# Side-chain replacements in a nanobody against a Methylobacterium PAC domain-containing protein

The target was a PAC domain-containing protein from Methylobacterium.

Target sequence: MDHSDDVVSEAALIAALDASGGVGFWMWDIVNDDARADPVTALLFNISPARSRAGVSLAEILRAVYHEDQAHISQVILDCVQSGGSYTAEYRVQSPEGRLRWLFTRGHFYLDEAGHPTTGRGVVVEISDSKPTRTAFATRDGRTIEDALNKTADLCLSLHNAVSEFGDPRIVALTETLLLEIGKHLADRQRSGPNPSLH

Starting nanobody (numbered sequentially, not by an antibody scheme): QVQLVESGGGMVQPGGSLRLSCAASGFFFHIYSMSWVRRAPGKGPEWVSTITGLRGKKNYADSVKGRFTISRDNAKNTLYLQMNSLKPEDTALYYCAAELNSEEYVHWGQGTQVTVSS

Computed backbone of the complex, before any changes:
Amino acid sequence: MDHSDDVVSEAALIAALDASGGVGFWMWDIVNDDARADPVTALLFNISPARSRAGVSLAEILRAVYHEDQAHISQVILDCVQSGGSYTAEYRVQSPEGRLRWLFTRGHFYLDEAGHPTTGRGVVVEISDSKPTRTAFATRDGRTIEDALNKTADLCLSLHNAVSEFGDPRIVALTETLLLEIGKHLADRQRSGPNPSLH
Amino acid sequence: QVQLVESGGGMVQPGGSLRLSCAASGFFFHIYSMSWVRRAPGKGPEWVSTITGLRGKKNYADSVKGRFTISRDNAKNTLYLQMNSLKPEDTALYYCAAELNSEEYVHWGQGTQVTVSS
């Protein structure tokens, strides 16, 4: 029996980041407060992949966020959940050994027909190659999203949300592969700044 | 400083009602699923009810379903338990607790005593 899924370590995280190109994703059943993530995201938040597949609370995830960043990030998530829509954030997570890593997250929260929050989906990108001068932020998108990459990411998150209801494992896996590829483009943009050259 | 302070306990006759309150401070109350847990004399802790932070989904132990109602007011950082049709078996020290997950609580109050007797 392979016990690697129960391990939270720096070595496991580094291997996972190398394999994924620094990108992961998460999903959150808001009604039941049941969050799940791929192995990269789980390890970034100090959660074993096995626990992440079984489900964790938002509180457990936010425990990994660096204490100076927690209040702002939490408030933006709460506001975005109530209204639905997308948010973007850059913030630090802290490993059990005390090591800080910078993350970029783009997430989207969905409402039911009565306007109540139901699910959330997002990508997480490790961006620690940035200088220490980065400042934590979280921001909700406006009513209109003009950025093509952001639109693409949000559509892929929505597709991922919809295909989970359909339940075909092959379609779910293809959607997750697409989401990781889009996350790599988001990562490249963050490293290159707000106006990356396409060529 | 994290604080959870329960109130509203007391003595009541069988069939009576009580409303417990728990005032929270020092943490982001909205994020946490909140629970009531009780400890009867000579017994270990027993989960009573949980309410999620964002959607307010409520769950109850079978022993209290239909008699107790959990609620929360996120604007006031306060958790409530309305207890109706109280029985002697409900006699216990009632604790307010913030959940990390279904198996672990990260913050606890000191408890408020509920005594149901004639």
């Amino acid at each position: 029996m392979d016990h690697s899924d129960d391990v939270v370590s720096e070595a496991a995280l580094i291997a996972a980041l190398d394999a994924s190109g620094g990108v992961g994703f998460w999903m959150w059943d808001i009604v039941n407060d049941d969050a799940r993530a791929d192995p990269v995201t789980a390890l970034l938040f100090n959660i074993s992949p096995a626990r992440s597949r079984a489900g964790v609370s938002l509180a457990e995830i936010l425990r990994a966020v660096y204490h100076e960043d927690q209040a702002h990030i939490s408030q933006v998530i709460l506001d975005c959940v109530q209204s639905g829509g997308s948010y973007t954030a850059e913030y630090r997570v802290q490993s059990p050994e005390g090591r800080l890593r910078w993350l970029f997250t783009r997430g989207h929260f969905y409402l039911d027909e009565a306007g109540h929050p139901t699910t959330g989906r997002g990508v997480v990108v490790e961006i620690s190659d940035s200088k220490p001068t980065r400042t934590a932020f979280a921001t909700r998108d406006g009513r209109t999203i003009e950025d093509a990459l952001n639109k693409t990411a949000d559509l892929c998150l929505s597709l991922h949300n919809a295909v989970s209801e359909f339940g075909d494992p092959r379609i779910v896996a293809l959607t997750e592969t697409l989401l990781l590829e889009i996350g790599k483009h988001l990562a490249d943009r963050q490293r290159s700044g707000p106006n990356p050259s396409l060529h | 400083q994290v604080q959870l302070v329960e109130s509203g306990g007391g003595m009541v006759q069988p069939g009576g009602s009580l409303r417990l309150s728990c005032a929270a401070s020092g943490f982001f109350f909205h994020i946490y699923s909140m629970s009531w847990v009780r400890r009867a004399p000579g017994k270990g802790p027993e989960w009573v009810s949980t309410i999620t932070g964002l959607r307010g989904k409520k769950n109850y132990a079978d022993s209290v379903k239909g008699r107790f109602t959990i609620s929360r007011d996120n604007a006031k950082n306060t958790l409530y338990l309305q207890m109706n049709s109280l029985k002697p078996e409900d006699t216990a020290l009632y604790y307010c607790a913030a959940e990390l997950n279904s198996e672990e609580y990260v913050h606890w109050g000191q408890g408020t005593q509920v005594t149901v007797s004639s």

All structures and effects on binding were computed, and none was measured.

(1) S102R, in CDR3 of the starting nanobody, improved predicted binding. Neither serine nor arginine made a lasting contact with the target. The neighboring binder residue N101, however, gained a hydrogen bond to the backbone of target S57, while binder K57 stopped touching target V31. The benefit may therefore have been indirect, arising from the way the loop was positioned. This mutant became the template, the design on which further replacements were made and against which they were judged.

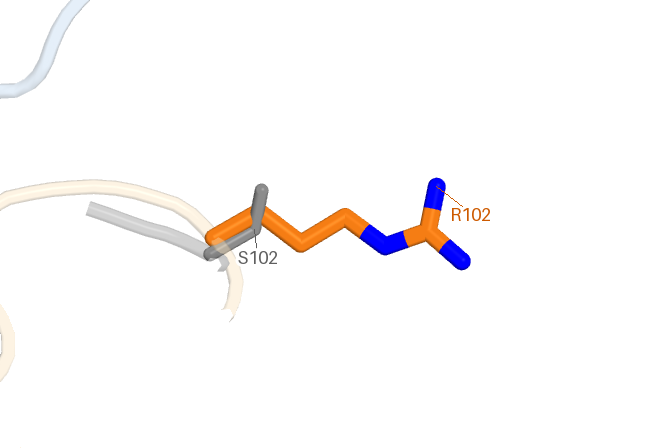
Close-up of S102R, with the old side chain gray and the new one orange; target residues, blue where shown, are here too distant to be drawn. The close-ups each come from a single predicted structure, whose polar contacts are dashed; the text counts only contacts that most of the models share.

(2) R55N, in CDR2, was computed to be unfavorable. Arginine had lain against target I30, V31, H116 and P117 and formed a hydrogen bond to the P117 backbone. Asparagine made only a hydrogen bond to the V31 backbone. Binder L54 also exchanged its contact with target I30 for one with D33, and binder I31 lost target L58. A short polar amide probably suited this largely nonpolar patch poorly, and the template kept R55.

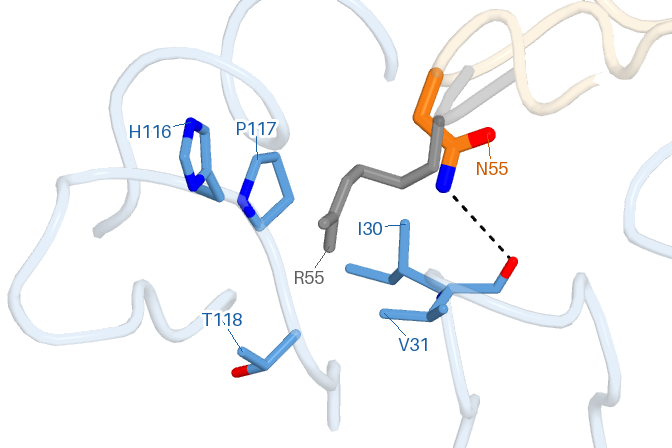
R55N with target residues I30, V31, H116, P117 and T118.

(3) E103G, in CDR3, made the nanobody more likely to bind, by the model. Neither residue engaged the target consistently, so the contacts did not explain the gain. Glycine removed a negative charge and allowed more backbone conformations, either of which might have helped. The template now carried S102R+E103G.

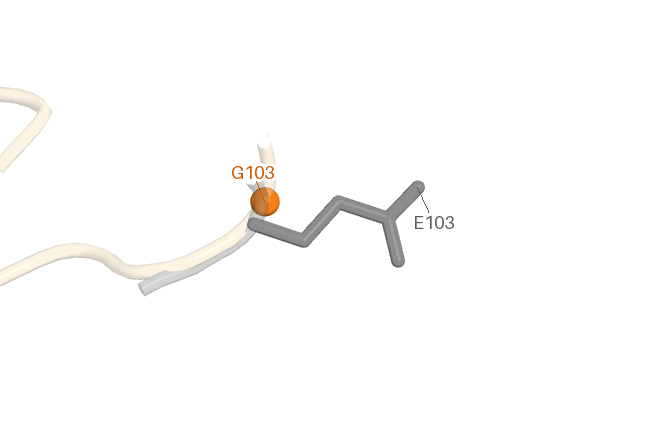
E103G, with no target residue near enough to be drawn.

(4) S33H, in CDR1, was predicted to impair binding. Serine had only grazed target D33, whereas histidine pressed against it and formed a hydrogen bond. At the same time, binder L54 lost target I30 and L78, and binder R55 also lost I30. The larger ring may have displaced CDR2 from its hydrophobic contacts, costing more than the new bond supplied. S33 was retained.

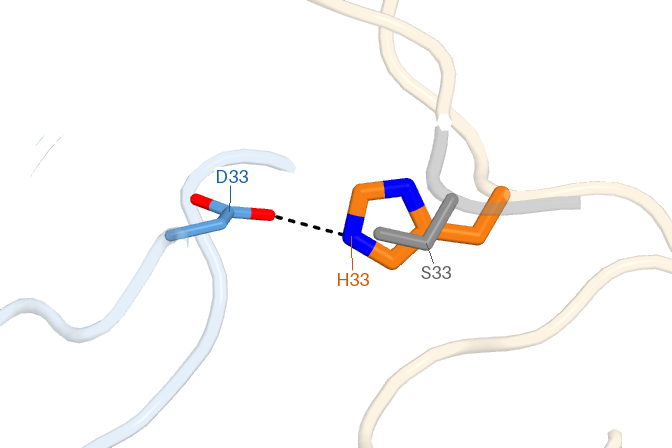
S33H beside target D33.

(5) L100P, in CDR3, greatly reduced predicted binding. Leucine had rested against target E60 and R63 while its backbone formed a hydrogen bond with target S57. The mutant could not be placed reliably on the target, so its contacts were unknown. Proline lacks a backbone amide hydrogen and restricts the chain, and it may have disrupted that bond or the shape of the loop. The template kept L100.

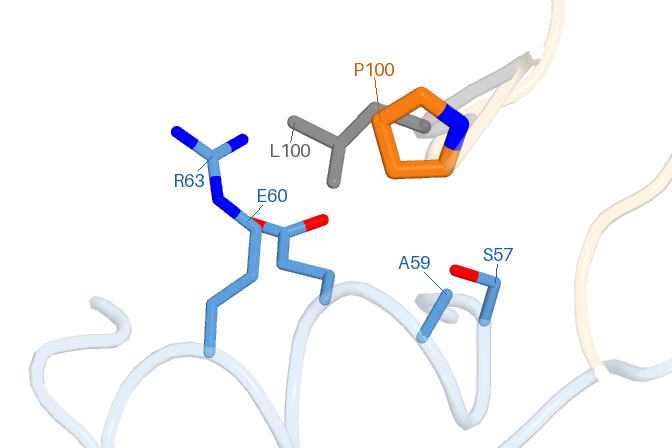
L100P with target residues S57, A59, E60 and R63.

(6) F28P, in CDR1, left predicted binding essentially unchanged. The phenyl ring had contacted Q70 and A71 on a target helix. Proline found no stable partner, and binder R55 lost its contact with target H116. These interactions apparently contributed little, and the replacement was not carried forward.

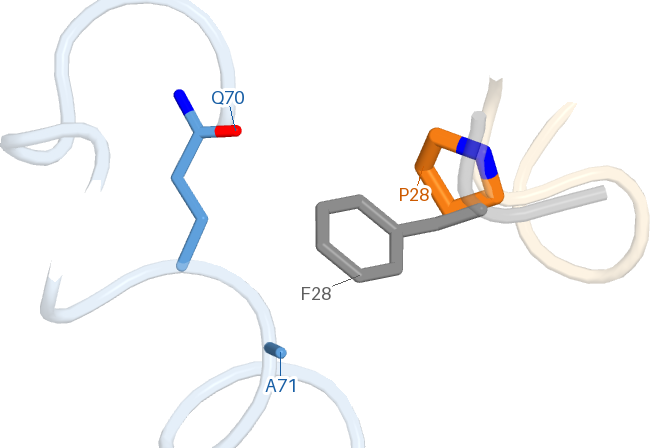
F28P with target residues Q70 and A71.

(7) With E104W, in CDR3, predicted binding was reduced. Glutamate had formed a salt bridge with target R51, although it also lay near the like charge of target E60. Tryptophan merely brushed both. Elsewhere, binder L100 gained target A59 and binder R55 lost target H116. The salt bridge seemed to be worth more than relief of the repulsion, and E104 stayed.

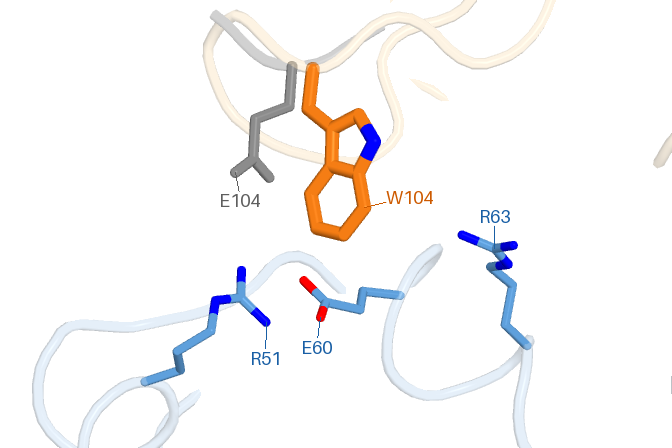
E104W with target residues R51, E60 and R63.

(8) F28Q, in CDR1, was computed to be roughly neutral. In place of the ring's packing against target Q70 and A71, glutamine made glancing contacts with A71 and S74. Binder I31 shifted from target L78 to S74. Together with F28P, this suggested that position 28 tolerated very different side chains. The template remained as it was.

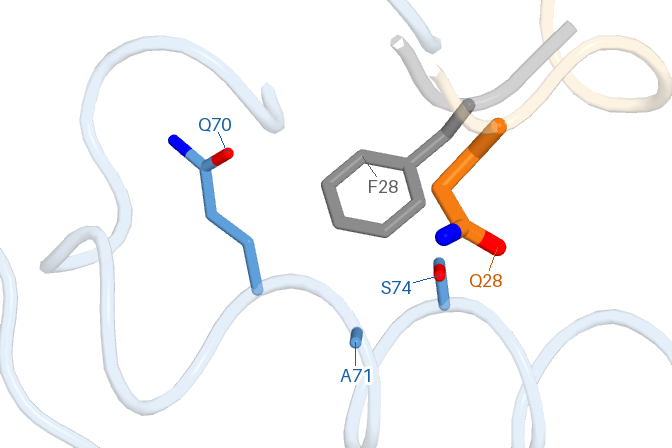
F28Q with target residues Q70, A71 and S74.

(9) R55K, in CDR2, was predicted to impair binding severely. No dependable arrangement of the complex emerged to compare with the contacts of arginine at target I30, V31, H116 and P117. Because lysine preserved the positive charge, charge alone evidently did not account for the fit of arginine. Its compact ammonium group may have been harder to accommodate than a flat guanidinium group. The mutant was set aside.

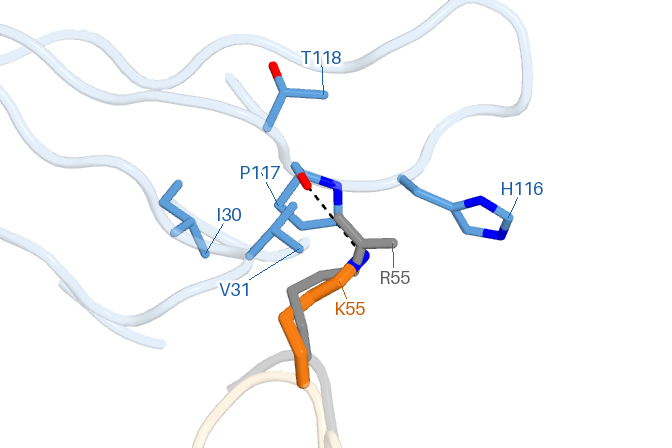
R55K with target residues I30, V31, H116, P117 and T118.

(10) L100E, in CDR3, was computed to be strongly unfavorable. Glutamate preserved the backbone hydrogen bond to target S57 and formed a salt bridge with target R63, and binder E104 no longer lay close to target E60. The new carboxylate, however, sat against E60 itself. Repulsion and the cost of partly burying a charge probably outweighed the salt bridge, whereas neutral leucine could touch both E60 and R63 without that penalty. L100 was again retained.

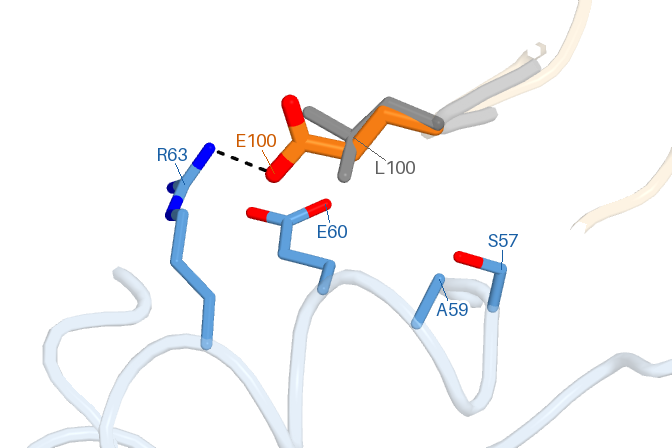
L100E with target residues S57, A59, E60 and R63.

(11) After R55A, in CDR2, predicted binding was about the same. Alanine still touched target I30 and V31 but gave up H116 and P117, including the hydrogen bond. Binder L54 gained target V81 and lost I30, binder I31 moved from target L78 to S74, and binder L100 gained target A59. The long reach of arginine thus appeared dispensable, which suggested that asparagine and lysine had been penalized mainly for what they introduced. With no clear gain, the template kept R55.

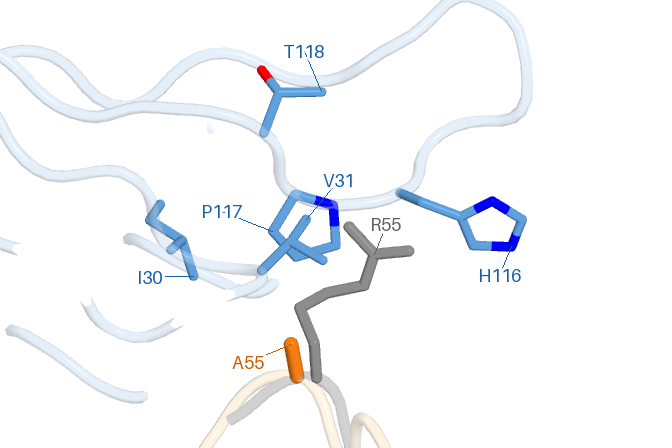
R55A with target residues I30, V31, H116, P117 and T118.

(12) H30W, in CDR1, was predicted to improve binding. Histidine had contacted only target L78, whereas tryptophan spanned the helical residues L58, S74 and L78. Binder I31 and L54 both relinquished L78, binder L100 gained target A59, and binder E104 was no longer near target E60. The broad indole probably covered the two target leucines more effectively than the small, polar imidazole could. The template became H30W+S102R+E103G.

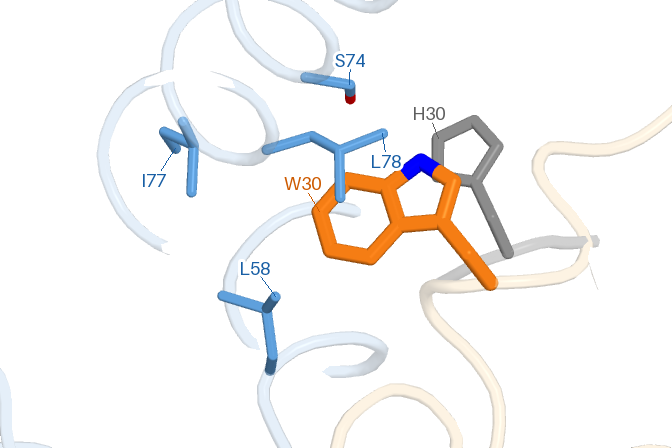
H30W with target residues L58, S74, I77 and L78.

(13) N101S, in CDR3, had no appreciable effect on predicted binding. Asparagine had formed hydrogen bonds with target E60 and the backbone of target S57, while serine bonded to target R51. One polar arrangement apparently compensated for the other, and N101 remained in the template.

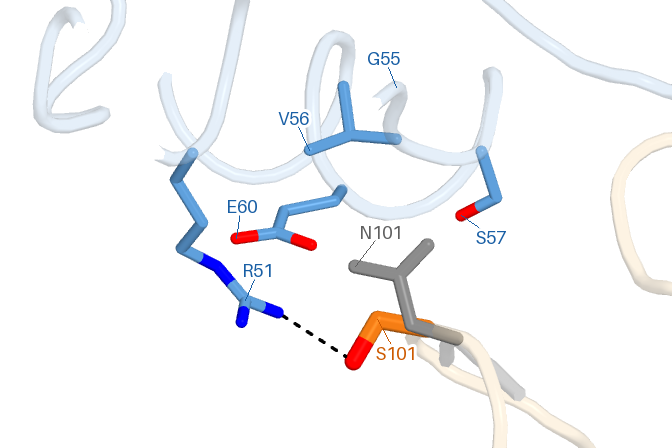
N101S with target residues R51, G55, V56, S57 and E60.

(14) R55D, in CDR2, made the nanobody far less likely to bind, by the model. Arginine had contacted target I30, V31, H116 and P117, but the mutant yielded no trustworthy bound structure. A short, charged side chain would plausibly be costly against this nonpolar patch, and nearby target D33 may have added repulsion. The replacement was not kept.

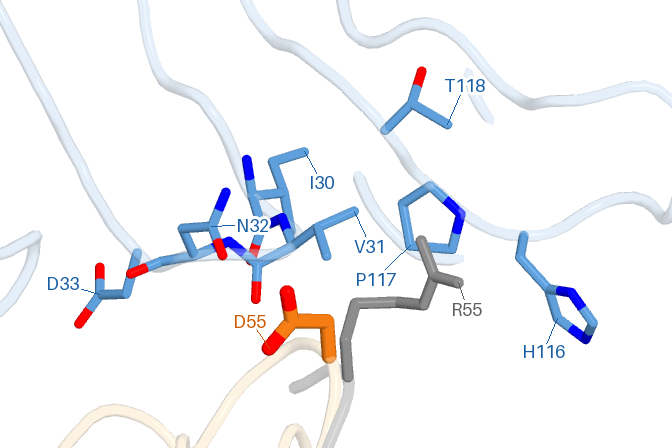
The R55D mutant laid onto the template's pose, with target residues I30, V31, N32, D33, H116, P117 and T118.

(15) W30F, in CDR1, sharply reduced predicted binding. Phenylalanine kept target L78 and reached I77, but lost the contacts that tryptophan had made with L58 and S74. An aromatic ring alone was evidently insufficient, and the size and shape of the indole seemed to matter. W30 was retained.

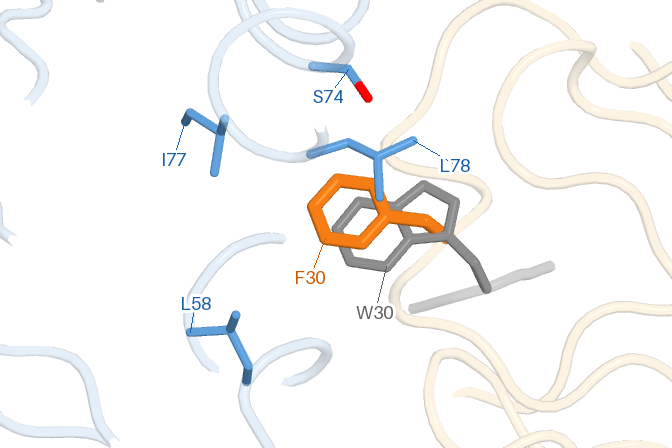
W30F with target residues L58, S74, I77 and L78.

The best design was H30W+S102R+E103G, whose predicted binding was greatly improved over the starting nanobody and whose interface was modelled with confidence.

Final sequence: QVQLVESGGGMVQPGGSLRLSCAASGFFFWIYSMSWVRRAPGKGPEWVSTITGLRGKKNYADSVKGRFTISRDNAKNTLYLQMNSLKPEDTALYYCAAELNRGEYVHWGQGTQVTVSS

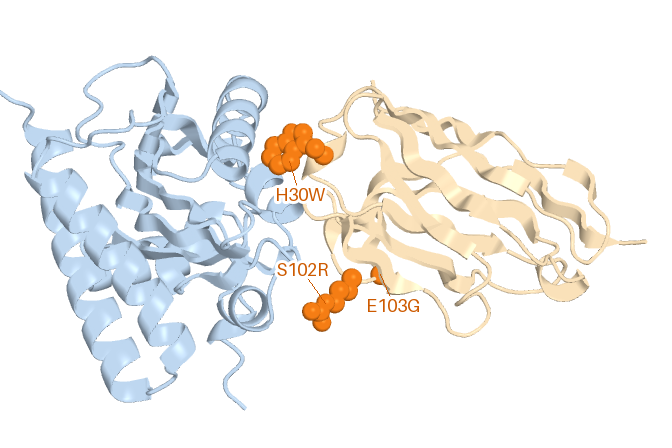
The final complex, with the target pale blue, the binder pale orange and the side chains that differ from the start (W30, R102 and G103) as orange spheres.

Overall, the predictions favored hydrophobic coverage of this target, supported by a few polar bonds. In CDR1, tryptophan was preferred at position 30, across target L58, S74 and L78. Binder I31 and Y32 together covered target L58, A59 and L62, and binder L54 covered target W28, I30 and V81, although these three binder residues were never varied. Position 55 accepted arginine or alanine. In CDR3, the predictions favored leucine at 100, with its backbone bond to target S57, and glutamate at 104, opposite target R51. Asparagine or serine served at 101, and R102 and G103 helped without steady contacts of their own. Position 28 was permissive. The choices computed to be unfavorable were phenylalanine at 30, histidine at 33, asparagine, lysine or aspartate at 55, proline or glutamate at 100, and tryptophan at 104.